# Nanobody mutations against an Rrf2 family regulator

The nanobody in this series covers a mostly helical surface on an Rrf2 family transcriptional regulator from Cytophagales. Leucines, an isoleucine and a phenylalanine lie among charged and polar side chains there, and nearby loops complete the site.

Target sequence: MISKTCGYAIRAIVLLNEHPGEKLGVVQIAEQLGIPQHFLSKVLKDLAKHQLISSVKGPHGGYFSNQTTPNASLIDIIHVIDGLGVLNKCFLGKDRCSQTNPCPLHNEFEKSRQYLFEVFRNRTISQLNLSDAHNLI

Starting nanobody: EVQLVESGGGLVQPGGSLTLSCAASGFTFRSHFMAWYRQAPGKKRELVAGIANDGDAVYMDSVKGRFTISRDNAKNSVYLQMNSLRAEDTAVYYCAAFPLFRYSNETYWGQGTLVTVSS

Predicted structure:
């Protein structure tokens, strides 16, 4: 499964995409999303480093959507925040994803992981809103 | 014109090894996530492995530990090293490209290369 951190990142980038042309500070984003501020600060820096959003420093600075933001896919965000290895983890159990210790539903979970990968690579930020993003994790 | 040209398919015995190559042209290779898919007779096309521009990779469980995906951004090429091949690996293997940080929804597909694993 994707991490709680990745879920926060998706919610933050969706929020910024809904405010085109606005710079929002970490405090503003944290308050609107109900996320710890210092935790969000790292997330926003990572997203900006990979050009999924933009930032500007200074007293009137903040984070904002750029021309890439609406077209970023969920897999882009997962890659930046969690790495792609998270997509191979067992969906039902955090500690049971082992090829040498397969669960009874292995074939069903393999098919579900295939579908999940295809969903994540095809869904863009512009196809989501805050209600959708709130329900991801 | 976008082209993805697979090569390296063939007939191999169980337990054998094979390397697939995909040469890409007509698009900015390093801006794309590259993947290998396969389709066995009577089955849906399925992901085998994928690799981001920085080398971070994903594998399906059925091939993890046996297959290795790699890319060479300088040569616009992606590879699939297949070891410990099994009869169930028999399929047409397709190279695919989809954009990172989308400026386009388009997924590019090669025409495929056949891998047959039989004695």
């Amino acid at each position: 499964m994707i991490s709680k951190t990745c879920g926060y990142a998706i919610r933050a980038i969706v929020l910024l995409n809904e405010h085109p042309g606005e710079k929002l500070g970490v405090v503003q984003i944290a308050e609107q999303l109900g996320i710890p501020q210092h935790f969000l600060s790292k997330v926003l820096k990572d997203l900006a480093k990979h050009q999924l959003i933009s930032s500007v420093k200074g007293p009137h600075g903040g984070y904002f959507s750029n021309q890439t933001t609406p077209n970023a896919s969920l897999i882009d965000i997962i890659h930046v925040i969690d790495g792609l290895g998270v997509l191979n983890k067992c969906f039902l159990g955090k500690d049971r994803c082992s090829q040498t210790n397969p669960c009874p539903l292995h074939n069903e979970f393999e098919k579900s992981r295939q579908y999940l990968f295809e969903v994540f690579r095809n869904r863009t930020i512009s196809q989501l809103n805050l209600s959708d993003a709130h329900n991801l994790i | 014109e976008v082209q993805l040209v697979e090569s390296g398919g063939g007939l191999v015995q169980p337990g054998g090894s094979l390397t697939l190559s995909c040469a890409a042209s007509g698009f900015t290779f390093r801006s794309h996530f590259m993947a290998w898919y396969r389709q066995a007779p009577g089955k849906k096309r399925e992901l085998v492995a994928g690799i981001a521009n920085d080398g971070d990779a994903v594998y399906m469980d059925s091939v993890k530990g046996r297959f290795t995906i790699s890319r060479d951004n300088a040569k616009n090429s992606v590879y699939l090293q297949m070891n410990s091949l099994r009869a169930e690996d028999t399929a047409v293997y397709y190279c695919a490209a989809f954009p990172l940080f989308r400026y386009s929804n388009e997924t590019y597909w090669g025409q495929g290369t056949l891998v047959t694993v039989s004695s």

All structures and outcomes here are computed rather than measured, with each effect reflecting how a structure prediction rates the interface. Numbering is sequential along each chain and follows no antibody scheme.

The nanobody engages the target through its framework and its three binding loops, CDR1 to CDR3. Each candidate adds a nanobody mutation to the baseline, the best design so far, and is compared with it.

## F98Q

Q: What happens when glutamine replaces phenylalanine 98 in CDR3?

A: F98Q is predicted to bind much more weakly. The phenylalanine rests against target F117 and R121, whereas the glutamine candidate cannot be placed reliably on the target. This patch probably needs a broad, nonpolar partner, so F98 stays.

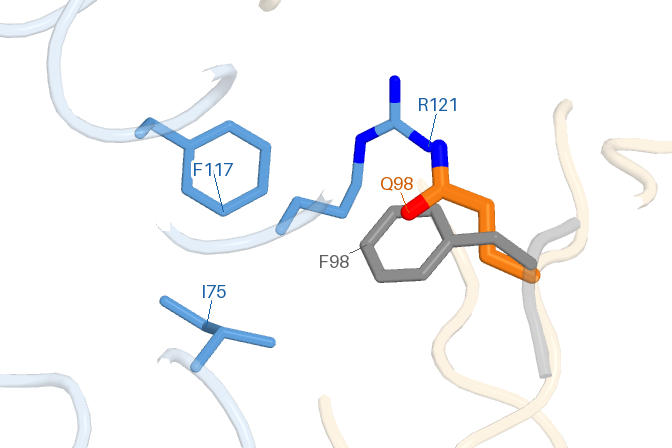
F98Q beside target I75, F117 and R121, with the old side chain gray, the new one orange and target residues blue. Only one of the repeated predictions is pictured each time, with dashes for its possible hydrogen bonds; the description keeps to bonds found in a majority of the models.

## Y59Q

Q: Does glutamine in place of CDR2 tyrosine 59 make a difference?

A: Y59Q leaves predicted affinity about the same. Both residues hydrogen-bond to target N88 through their backbone, which plausibly makes the side chain unimportant. The baseline is unchanged.

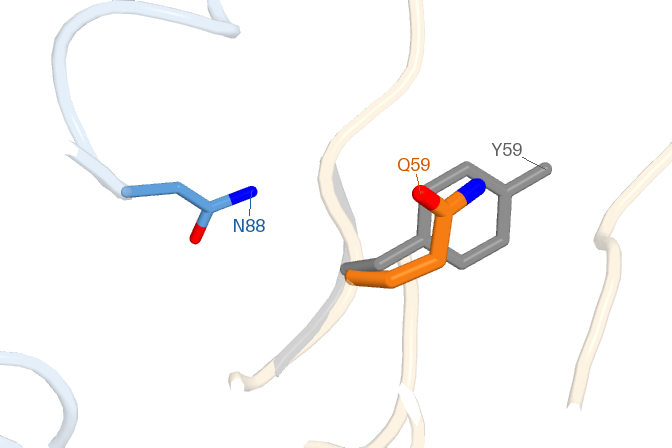
Y59Q next to target N88.

## A52N

Q: How does asparagine compare with alanine at CDR2 position 52?

A: With A52N, the modelled interface deteriorates sharply. Alanine's methyl group sits against target H79, and with asparagine no trustworthy binding arrangement emerges. A polar amide may be hard to accommodate in this close contact. Alanine is retained.

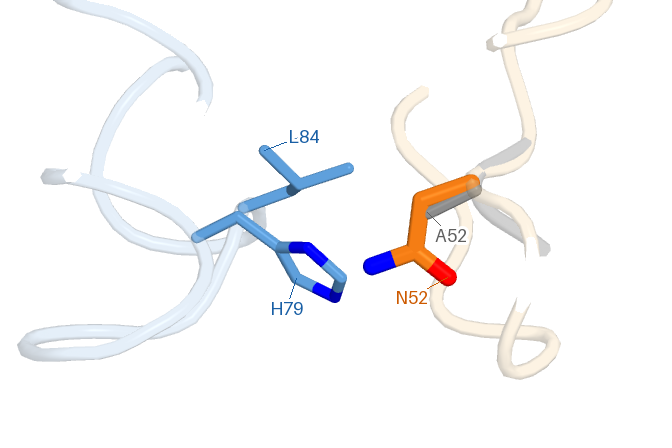
A52N laid onto the baseline's pose, with target H79 and L84.

## F98W

Q: What does tryptophan do at CDR3 position 98?

A: The F98W candidate is expected to be a much stronger binder. Tryptophan meets the same target residues as phenylalanine, F117 and R121. Its larger ring system probably covers them more fully, and aromatic faces pair well with both phenyl rings and arginine. F98W joins the baseline.

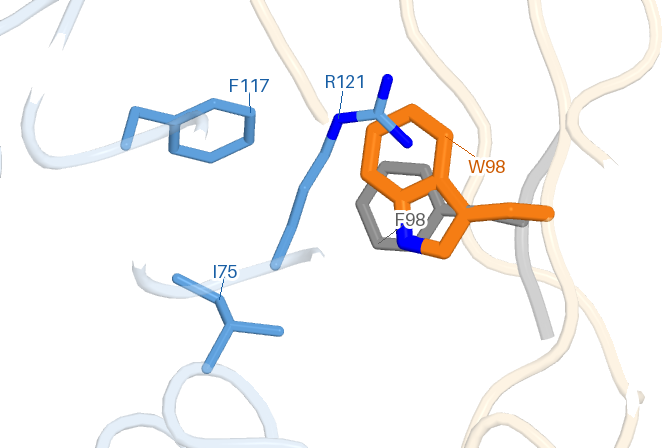
F98W with target I75, F117 and R121.

## D54S

Q: What if CDR2 aspartate 54 becomes serine?

A: Predicted affinity is lower with D54S. Serine still hydrogen-bonds to target H79, but a neutral hydroxyl may suit histidine less well than a carboxylate does. Elsewhere, nanobody Y103 gains contact with target N71, while backbone hydrogen bonds to target N71 and E110 disappear. D54 stays.

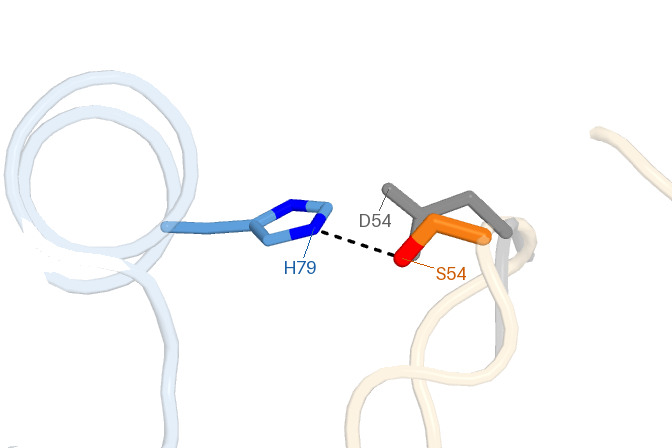
D54S beside target H79.

## A52Y

Q: How does tyrosine fare at CDR2 position 52?

A: The predicted effect of A52Y is negative. Tyrosine keeps the contact with target H79, reaches target L84 and hydrogen-bonds to target D76, yet nanobody R102 loses its backbone bond to target N71. Fitting the ring may shift the loops, though the contacts give no clear explanation. The baseline keeps alanine.

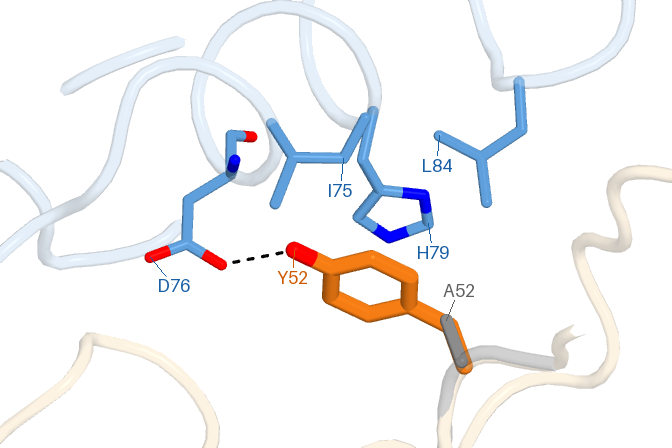
A52Y among target I75, D76, H79 and L84.

## R102I

Q: What follows from swapping CDR3 arginine 102 for isoleucine?

A: The R102I candidate is expected to be a weaker binder. Arginine hydrogen-bonds to target N71 and N122 and lies against target T124, while isoleucine only grazes target N71 and D76. Nanobody Y103 takes over the backbone bond, and a like-charge pairing with target R121 goes away, but apparently neither makes up for arginine's polar reach. R102 remains.

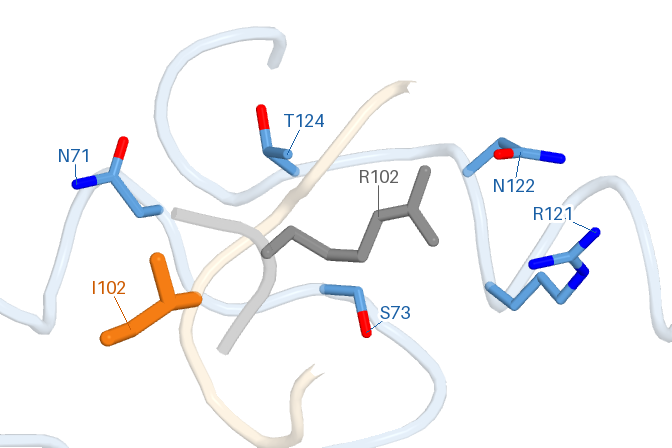
R102I with target N71, S73, R121, N122 and T124.

## D54Y

Q: What is the effect of tyrosine at CDR2 position 54?

A: D54Y is predicted to bind more weakly. Aspartate's hydrogen bond to target H79 is lost, and tyrosine finds no lasting partner. Together with the serine result, this suggests a preference for a short, acidic side chain, which the baseline retains.

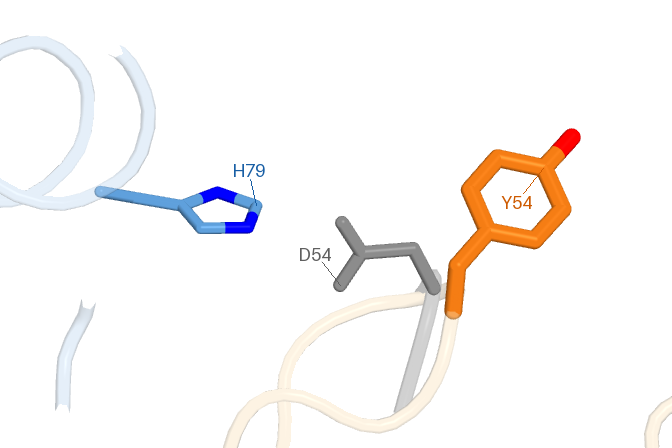
D54Y and target H79.

## S31A

Q: Does changing CDR1 serine 31 to alanine matter?

A: The predicted effect of S31A is neutral. Neither residue makes steady contact with the target, so the hydroxyl seems to contribute little. The mutation is not carried forward.

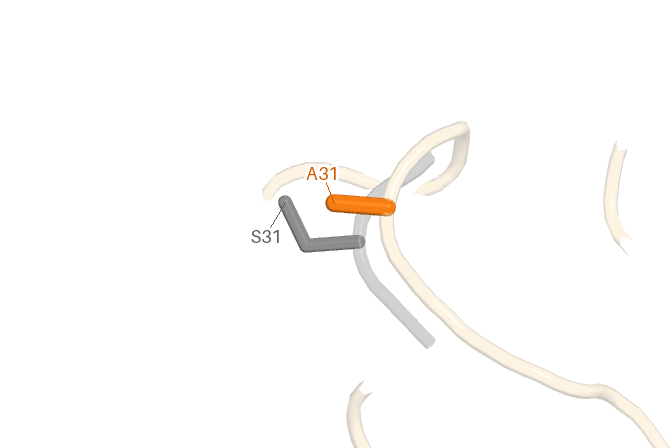
S31A, with no target residue close enough to be drawn.

## A57Q

Q: What if CDR2 alanine 57 is lengthened to glutamine?

A: Predicted affinity hardly moves with A57Q. Alanine brushes target L84 and G85, and glutamine adds only a glancing touch on target N88. The position appears peripheral, and the baseline stands.

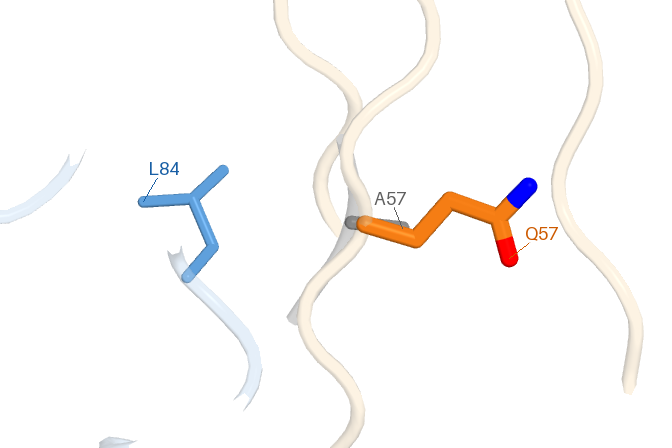
A57Q near target L84.

## F33L

Q: How does leucine compare with phenylalanine at CDR1 position 33?

A: The modelled interface deteriorates with F33L. Phenylalanine nestles against target L84 and F117, whereas leucine holds no steady contact. Although also hydrophobic, it probably lacks the reach for this patch. F33 is kept.

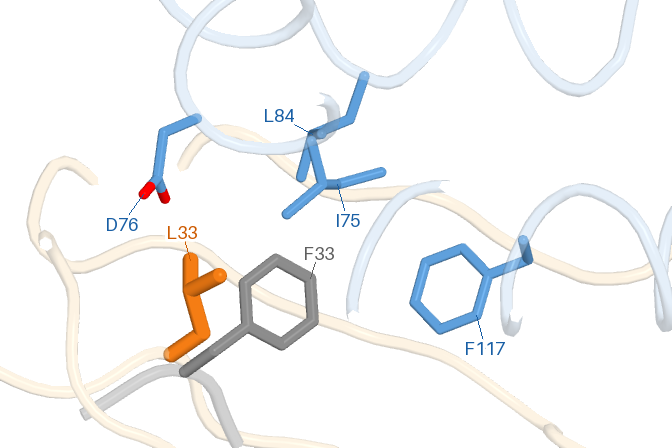
F33L with target I75, D76, L84 and F117.

## W98D

Q: What happens with aspartate at CDR3 position 98?

A: Predicted affinity is far lower with W98D. Tryptophan lies against target F117 and R121, but the aspartate candidate has no dependable placement. An acid could in principle pair with the arginine, yet every variant here points to aromatic surface as the likelier requirement. W98 stays.

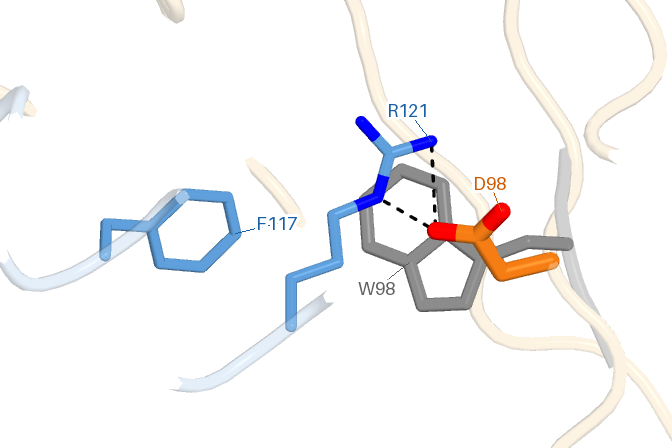
W98D beside target F117 and R121.

## Y103W

Q: What does tryptophan do in place of CDR3 tyrosine 103?

A: Y103W is predicted to bind about as tightly as the baseline. Either ring merely skims target N71, so the extra surface presumably has little to cover. Tyrosine remains.

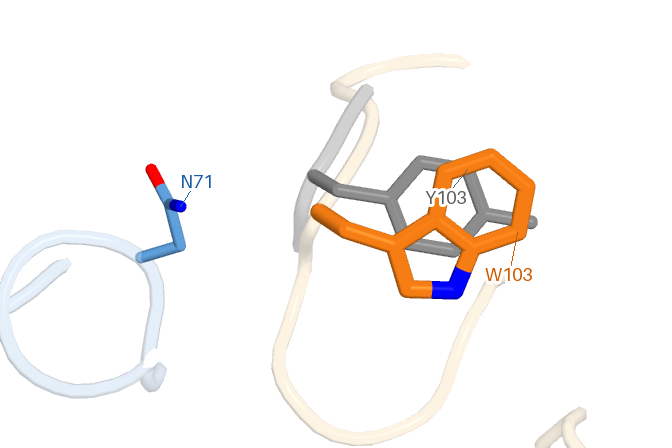
Y103W near target N71.

## F101Y

Q: What comes of turning CDR3 phenylalanine 101 into tyrosine?

A: With F101Y, the modelled interface rates about the same. Phenylalanine contacts target L52, T68 and D76, and of these tyrosine keeps only T68. The contacts do not explain why that loss is tolerated. The baseline keeps F101.

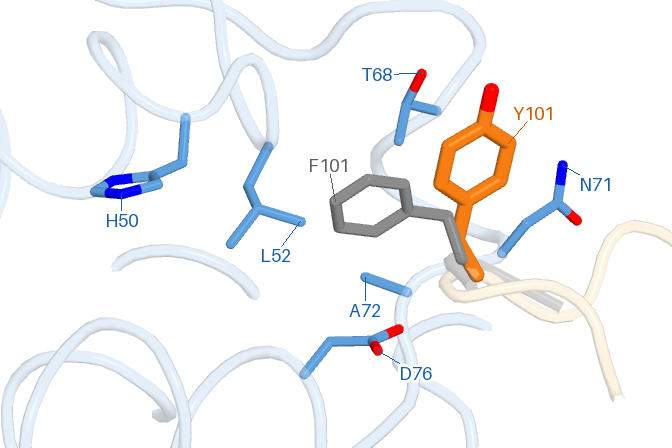
F101Y among target H50, L52, T68, N71, A72 and D76.

## L100K

Q: How does lysine fare in place of CDR3 leucine 100?

A: L100K is predicted to bind more tightly. Leucine lightly touches target D76, and lysine grazes both that residue and target H79. Meanwhile, nanobody F33 moves from target L84 and F117 to I75, and nanobody F101 gains contact with target N71. Attraction to the acidic target D76 may help, as may the repacking, but the cause is uncertain. L100K enters the baseline.

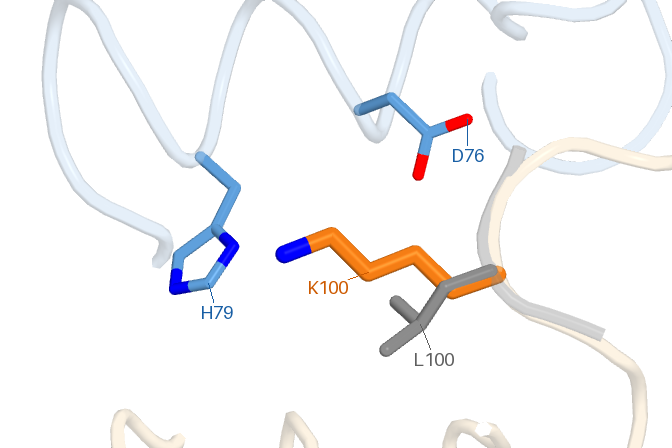
L100K with target D76 and H79.

## Y59W

Q: What if CDR2 tyrosine 59 becomes tryptophan?

A: Y59W leaves predicted affinity essentially unchanged. The backbone bond to target N88 persists, and the ring adds contacts with target N88 and R96 to no evident benefit. As with glutamine, the backbone seems to be what counts. The mutation is not kept.

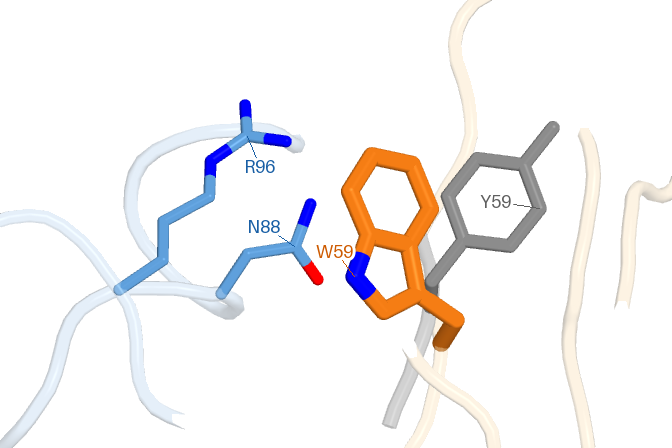
Y59W beside target N88 and R96.

## F98W/L100K

The best design of the series carries F98W/L100K. It is expected to be a much stronger binder than the starting nanobody, although confidence in its predicted interface is only moderate.

Final sequence: EVQLVESGGGLVQPGGSLTLSCAASGFTFRSHFMAWYRQAPGKKRELVAGIANDGDAVYMDSVKGRFTISRDNAKNSVYLQMNSLRAEDTAVYYCAAWPKFRYSNETYWGQGTLVTVSS

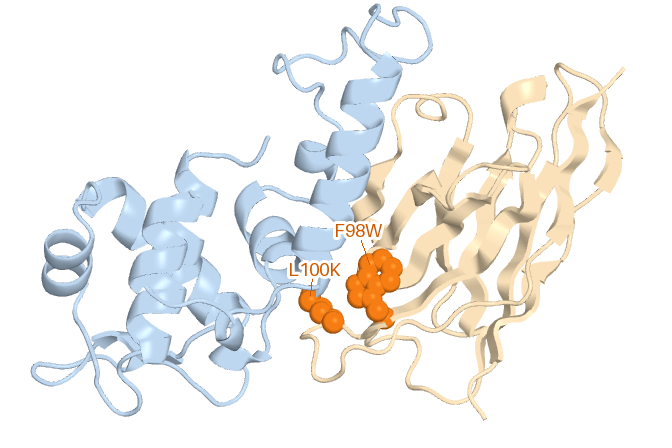
The whole final complex, with the target pale blue, the nanobody pale orange and the side chains of F98W/L100K as orange spheres.

## What this target wants from a binder

Above all, the predictions favor a large aromatic residue at nanobody position 98, facing target F117 and R121. Tryptophan ranks highest, and glutamine and aspartate fall far behind. Around target H79, they favor alanine at nanobody position 52 and aspartate at 54. Elsewhere on the nanobody, they prefer phenylalanine to leucine at 33, arginine to isoleucine at 102, and lysine to leucine at 100, near target D76.

The framework supplies further contacts that no candidate tests, including hydrogen bonds from nanobody Y37 to target E118 and R121 and a salt bridge from nanobody D61 to target R113. Nanobody positions 31, 57, 59, 101 and 103 tolerate the mutations tried, without predicted gain.

The predictions argue against small polar residues at nanobody position 98, asparagine or tyrosine at 52, and giving up the acid at 54. They also caution against judging a mutation by added contacts alone: A52Y reaches new target residues and lowers predicted affinity, while F98W keeps the same partners and raises it greatly.